Researcher: The target is a polymerase beta-type nucleotidyltransferase domain protein from the TACK group of archaea. The binder is a 65-residue minibinder: two helices joined by a loop.
Target sequence: MMNPDKQFYLRELSRDLKIPYSMLYKEEKTLVSLGILSEEKRGNVTFVYVNKKVPYFPELKSLITKTVGLGDVVKTALLGLKGIRFALIFGSFARGEESVSSDVDLLIIGNLDEEKILKAVSQAEVEVAREINYILWSEQEFKKRIRSRNHLLVEIASNPITMLIGEGDDFRRATKL
Starting binder: NRYINYLEDLLEVLFEAFGRLAEIYKRTEHKKIVATKMMQVMRRIAEASQELQAEREEEEAAENQ

Folding the sequences together gives this model.
């Protein structure tokens, strides 16, 4: 019987790494036997969580961050800032076509101090061990590019994206004329 | 050509970003962070410019066949 948090985690990892869910489920049992993961049974539910005391926990956390946690790291870095209407990942990373060396492409739409964005992005780059190339548009610049059918914006809006701040339906609706 | 137009708009955004970063650099207490980002933007400008030139040359060659 599988813990809902375990199943959600393994399915997300399966999508991000493009490997079968059944293989990850098998590896979870191996990780438990090695002491990397801990299982706890509460009634009919098995709860699985990371054993933070293993000597290689920093390396495991780094791997997870670089594979499945990158969006959450970037989102967390931006949530302390005011004035962001939309923040989203696009390009190879949003399409699931990234390599180990791929940059993260980030679009930020809002009226805010760019120096604060630079600091937040710089901190996130260290944590995810990847360059984050961001585009910053004010709301006025965003509206202008919608009206002109800016080719960069059209390409972003017509391909897969990962929303970090703001709702995807709102973004796609806003980019339609 | 849709990709050529995309690269042209990307370059416009990158040049605008470099200009803003240069102004921030003049007044920031965090010069290393800003300079690092400026170098990254310059690298992307160089990459996009080379790709744009290659795409324009391919389009011209195809039209002359």
Which part of the target does the binder cover?

Modeller: Mostly a helical surface rich in acid: target Glu114, Glu115, Leu118, Lys119, Ser122 and Glu125. Beside it lie the strand residues Ile132 to Trp137 and a second patch with Glu141, Arg145, His151, Leu152 and Glu155. Binder helix 1 runs from the second patch to Glu114, and helix 2 faces Leu118, Glu125 and the strand. Structures and binding outcomes here are all computed; no laboratory affinity measurement supports them.

Researcher: Start in helix 2, with Ile33 to Leu and Gln50 to Val. Ile33 only grazes target Leu118 and Ser122, and Gln50 has no lasting contact. Any binding penalty from this pair?

Modeller: None predicted; it's a bonus, and both mutations join the parent. Leu33 now packs against Leu118, Lys119 and Ser122, while Val50 still touches nothing. The better greasy contact at 33 may help, but the pair isn't separated.

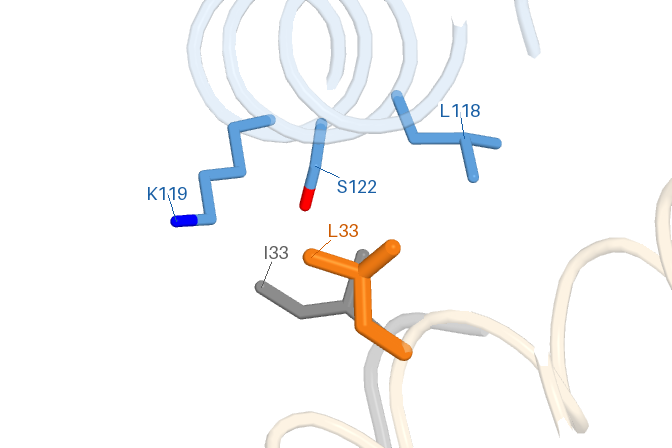
Close-up of Ile33 to Leu, with the old side chain in gray, the new one in orange and target Leu118, Lys119 and Ser122 in blue. In every panel, a dashed line is a polar contact in that particular model; the text counts only contacts that most of the models share.

Researcher: Next, a variant with Asp9 to Met, Leu33 to Phe and Lys37 to Arg. Asp9 hydrogen-bonds to target His151, side chain and backbone, and packs on Asn150. Lys37 pairs with Glu125, packs on Leu118 and Tyr134, and hydrogen-bonds to the backbone of Ile132. If the parent acquires all three, which direction would binding move?

Modeller: Downward, most likely, and by a lot, so the parent stays as it is. The model finds no placement it trusts, so there are no new contacts to read. Methionine can't replace aspartate's charge-based contacts, which may contribute, but three mutations share the blame.

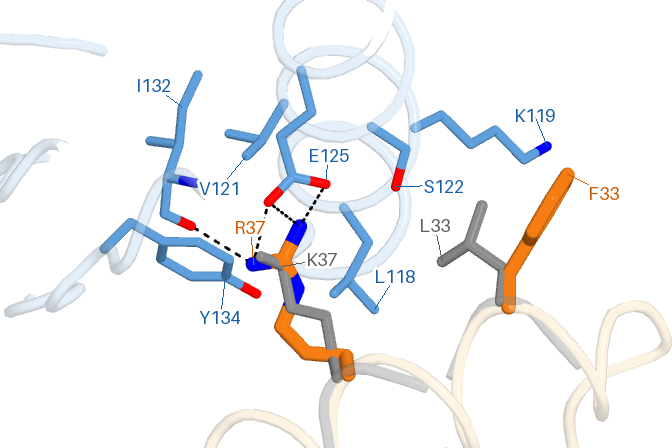
Close-up of Lys37 to Arg and Leu33 to Phe, near target Leu118, Glu125 and Tyr134.

Researcher: What happens to affinity for the target when Ile24 to Thr, Gln40 to Glu and Arg43 to Lys are introduced together? Ile24 packs on target Glu114 and Glu115, Gln40 lies against Glu131, and Arg43 forms a salt bridge with Glu131.

Modeller: Predicted affinity falls steeply, and the parent is kept. Again the binder has no dependable position in the model. Glu40 would put a negative charge near the acidic Glu131, a plausible problem, though the other two mutations could matter as much.

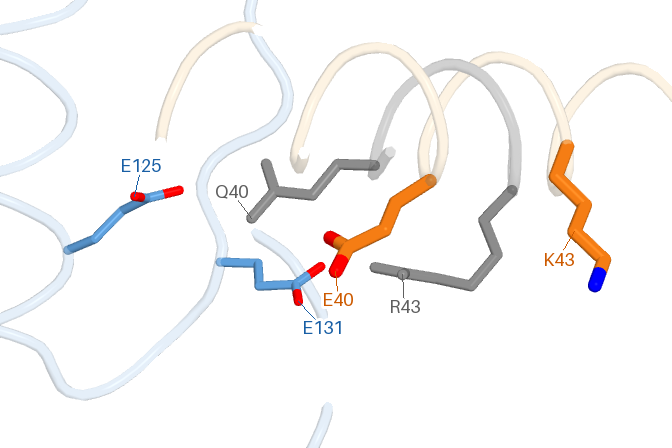
Close-up of Arg43 to Lys and Gln40 to Glu, laid onto the earlier design's pose, with target Glu125 and Glu131.

Researcher: Is it true that Arg20 to His plus Lys37 to Glu would leave binding unaffected? Arg20, in helix 1, has a salt bridge with target Glu114, and Lys37 has the contacts you already know.

Modeller: No, binding would drop sharply by prediction, so neither mutation is carried forward. The docked arrangement is lost to confident modelling. Glu37 reverses a charge that faces target Glu125, so repulsion is a likely part of it; this variant can't show what His20 does alone.

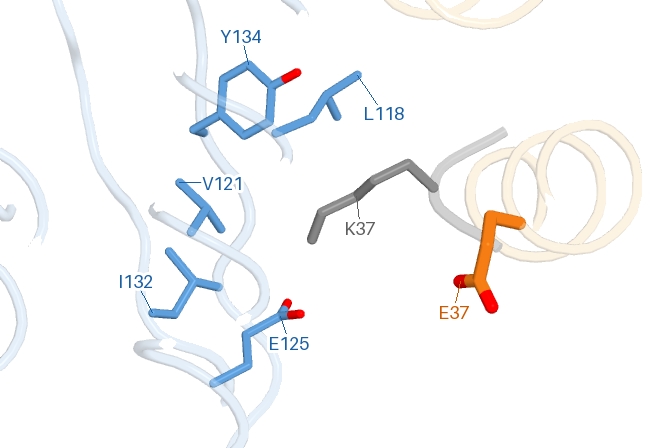
Close-up of Lys37 to Glu, laid onto the earlier design's pose, with target Leu118, Glu125, Ile132 and Tyr134.

Researcher: Ala46 to Ile, then, in helix 2, where Ala46 has no steady target contact. Any binding penalty?

Modeller: None; the prediction is a gain, and Ile46 enters the parent. The new side chain doesn't reach the target either. Nearby, binder Arg44 picks up a salt bridge with target Asp105, which may account for some of the improvement.

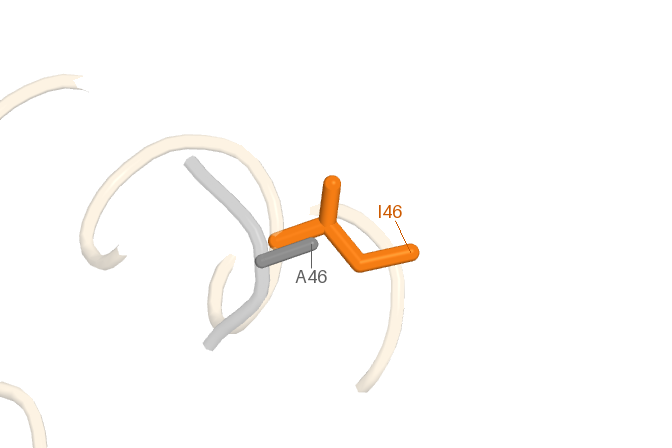
Close-up of Ala46 to Ile, with no target residue close enough to be drawn.

Researcher: In a hypothetical where the parent acquires Phe18 to Tyr, which way does binding move? Phe18 is in helix 1 and has no lasting target contact.

Modeller: Downward, most likely, and far down; Phe18 stays. Tyr18 doesn't touch the target either, so the contacts offer no explanation.

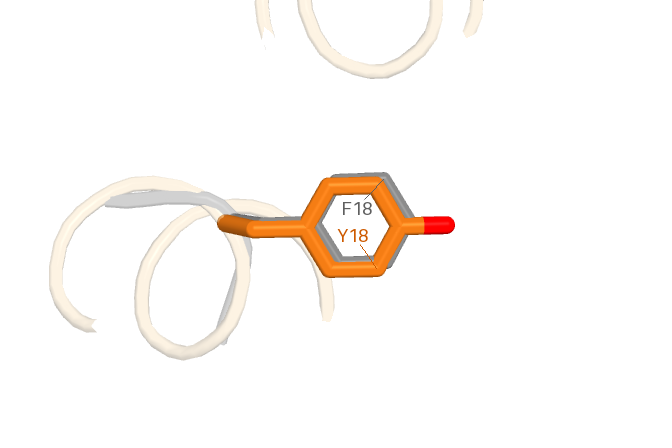
Close-up of Phe18 to Tyr, with no target residue close enough to be drawn.

Researcher: What happens to affinity when Val13 to Thr, Lys37 to Arg and Gln40 to Lys arrive together? Val13 packs on target Ile135 and Leu152, Lys37 still holds Glu125, and Gln40 still lies against Glu131.

Modeller: Affinity is predicted to rise, and all three become part of the parent. Thr13 and Arg37 keep their predecessors' contacts. Lys40 stays against Glu131 and adds a salt bridge with Glu125, an extra positive charge that suits this acidic stretch. That probably outweighs some lost packing by binder Leu21 and Leu33, but the trio is judged only as a whole.

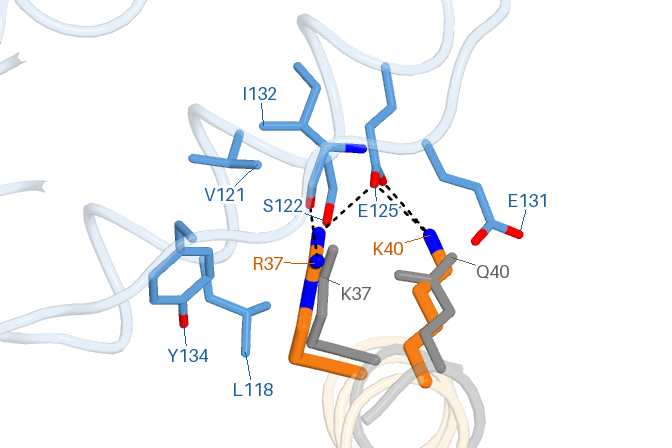
Close-up of Lys37 to Arg and Gln40 to Lys, with target Leu118, Glu125, Glu131 and Tyr134.

Researcher: Back to Arg20 and its salt bridge with target Glu114. Is it true that Arg20 to Met, alone, would leave binding unaffected?

Modeller: No, a large drop is expected, and the parent keeps Arg20. The model can't place this variant reliably. Methionine has length but no charge, so the likely loss is the pairing with Glu114. Here the effect belongs to position 20 alone.

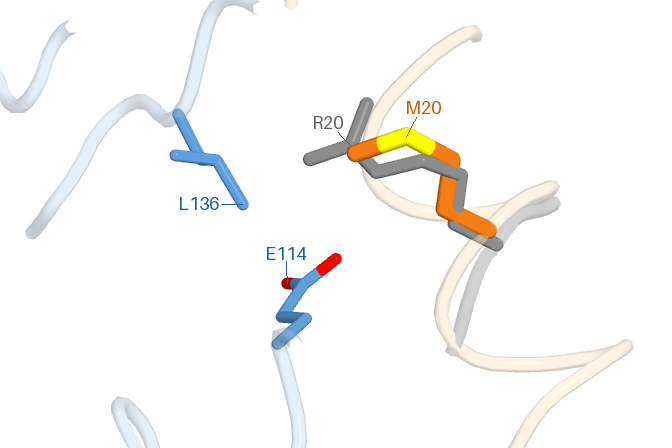
Close-up of Arg20 to Met, with target Glu114 and Leu136.

Researcher: Any binding penalty from Phe18 to Tyr, Glu47 to Ile and Ala54 to Glu combined? None of the three old residues has a steady target contact.

Modeller: None predicted; binding improves, and all three are carried forward. The new side chains don't touch the target, so the interface doesn't say why. Tyr18 fares badly alone in an earlier parent, so its effect seems to depend on the surrounding sequence.

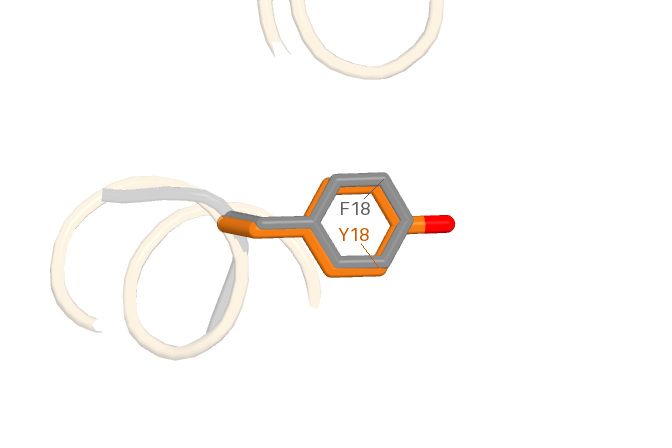
Close-up of Phe18 to Tyr in the three-mutation variant, with no target residue close enough to be drawn.

Researcher: Suppose the parent acquires Met39 to Gly, Arg44 to Gln and Ser49 to Ala. Arg44 packs on target Asn133; the other two touch nothing. Which direction?

Modeller: Downward, most likely, and strongly; the parent is unchanged. Gln44 still packs on Asn133, so the listed contacts hardly explain the fall. Losing the positive charge at 44 is one possibility, but the variant doesn't isolate it.

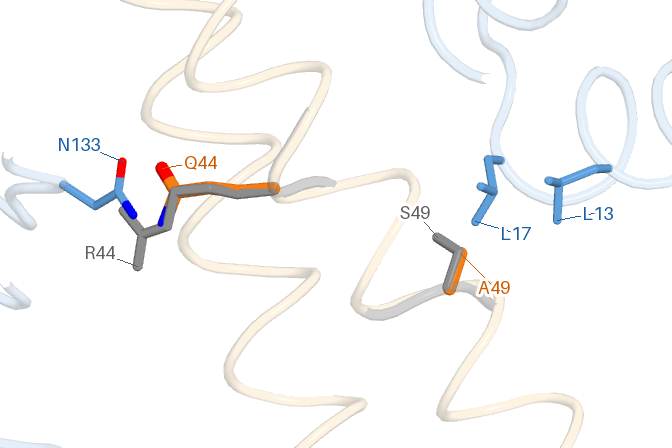
Close-up of Arg44 to Gln and Ser49 to Ala, with target Leu13, Leu17 and Asn133.

Researcher: What happens to affinity when Arg37 goes back to Lys? Arg37 holds target Glu125, the backbone of Ile132, Leu118 and Tyr134.

Modeller: Affinity falls, by a clear margin in the prediction, so Arg37 remains. Lys37 keeps only the packing on Leu118 and Tyr134. Both carry a positive charge, but in this parent only arginine is modelled holding Glu125 and Ile132, which likely matters.

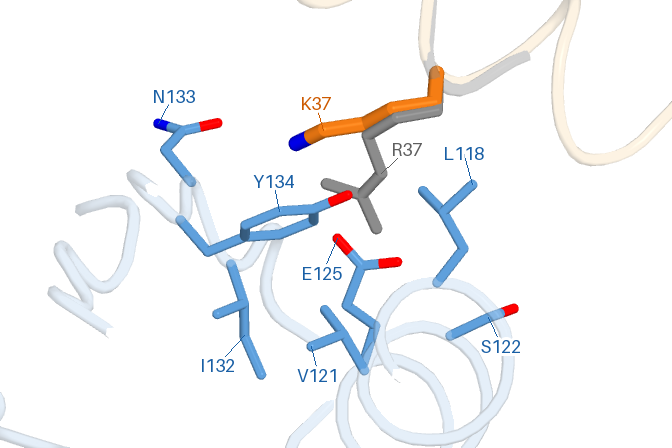
Close-up of Arg37 to Lys, with target Leu118, Glu125, Ile132 and Tyr134.

Researcher: Is it true that Ser49 to Ala with Glu51 to Gln would leave binding unaffected? Both sit in helix 2, away from the target.

Modeller: No, a plain drop is predicted, and both mutations are left out. Neither new residue meets the target, so the contacts give no reason.

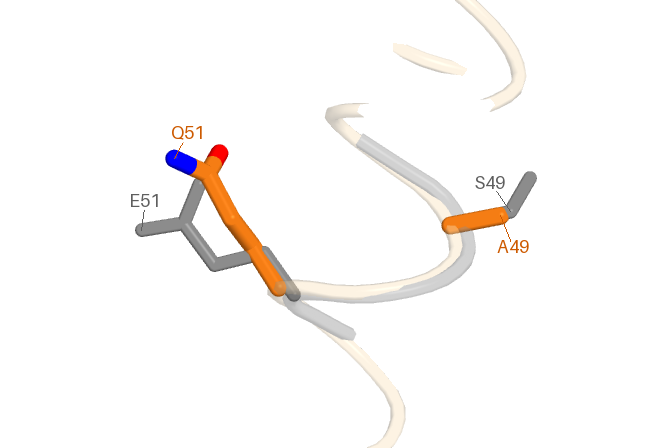
Close-up of Ser49 to Ala and Glu51 to Gln, with no target residue close enough to be drawn.

Researcher: Any binding penalty from Glu57 to Ala, further along helix 2 and also without a target contact?

Modeller: None, and no bonus either, by prediction; the parent keeps Glu57. Ala57 touches nothing. Binder Arg27 gains a salt bridge with target Glu115, yet the predicted binding doesn't follow.

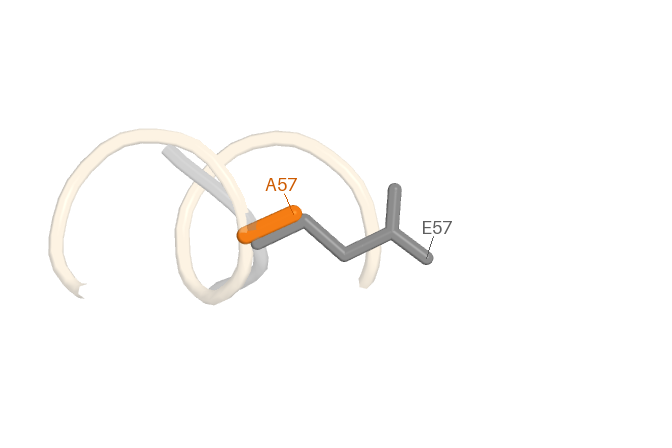
Close-up of Glu57 to Ala, with no target residue close enough to be drawn.

Researcher: Now Tyr6 to Trp, Glu16 to Asp and Arg37 to Asn. Tyr6 packs on target Leu152 and Glu155; Glu16 pairs with Arg145 but sits near the like-charged Glu141; Arg37 is as before. Which direction would binding move?

Modeller: Downward, most likely, and by a wide margin; none is adopted. Trp6 keeps Tyr6's contacts and Asp16 keeps its salt bridge, but Asn37 is left with only Leu118. The lost charge at 37 is the likeliest reason, though not a proven one.

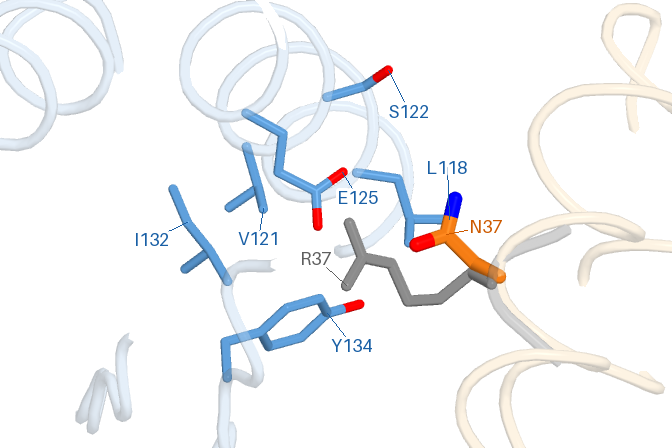
Close-up of Arg37 to Asn, with target Leu118, Glu125, Ile132 and Tyr134.

Researcher: What happens to affinity with Met39 to Gly by itself? Met39 has no steady target contact.

Modeller: It holds steady in the prediction, and the parent keeps Met39. Gly39 touches nothing either. Since this mutation is neutral alone, the earlier trio's collapse more likely involves Gln44, Ala49 or their combination.

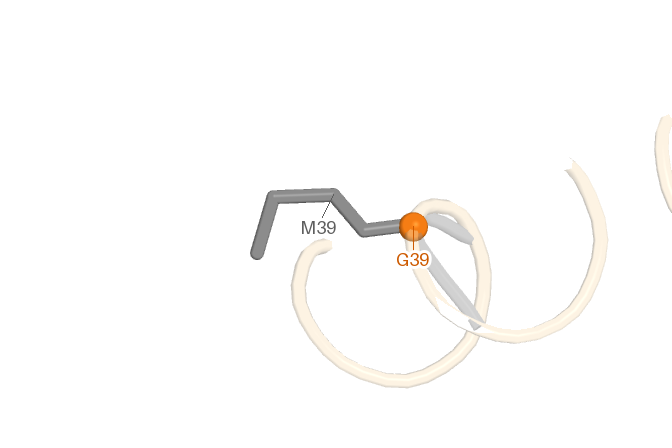
Close-up of Met39 to Gly, with no target residue close enough to be drawn.

Researcher: So which design ends up best overall?

Modeller: The parent that already carries Thr13, Tyr18, Leu33, Arg37, Lys40, Ile46, Ile47, Val50 and Glu54. It is predicted to bind far better than the starting design, with a confidently modelled interface.
Final binder: NRYINYLEDLLETLFEAYGRLAEIYKRTEHKKLVATRMMKVMRRIIIASVELQEEREEEEAAENQ

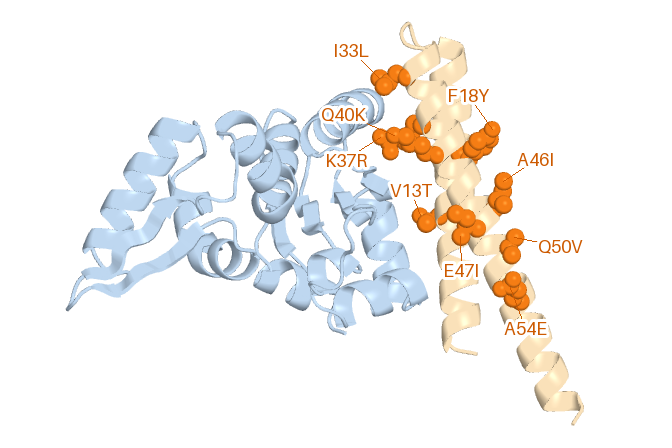
The whole final complex, with the target in pale blue, the binder in pale orange and the side chains that differ from the start as orange spheres.

Researcher: What does this target want from a binder?

Modeller: The predictions favor positive charge against its acidic surface. Arginine at 20, facing Glu114, has the firmest support, since methionine alone is heavily penalized. At 37, arginine is preferred to lysine in the later parent, and the groups bringing in glutamate or asparagine do badly. Lysine at 40 belongs to a favored trio, glutamate to a failing one. Keeping Arg43 and Arg44 looks prudent, though neither is tested alone.

Greasy contacts support those charges: leucine at 33, isoleucine at 24, and valine or threonine at 13. At the far end, Tyr6, Asp9 and Glu16 meet the Leu152, His151 and Arg145 patch; their replacements appear only in failing groups, so how strict those positions are stays open.

Avoid acid facing Glu125 or Glu131, and avoid removing the charge at 20 or 37. Don't assume that residues off the interface are free, either: 39 and 57 tolerate the single changes tried, but Tyr18 is harmful in one parent and accepted with others in a later one, and the change at 49 and 51 costs predicted binding.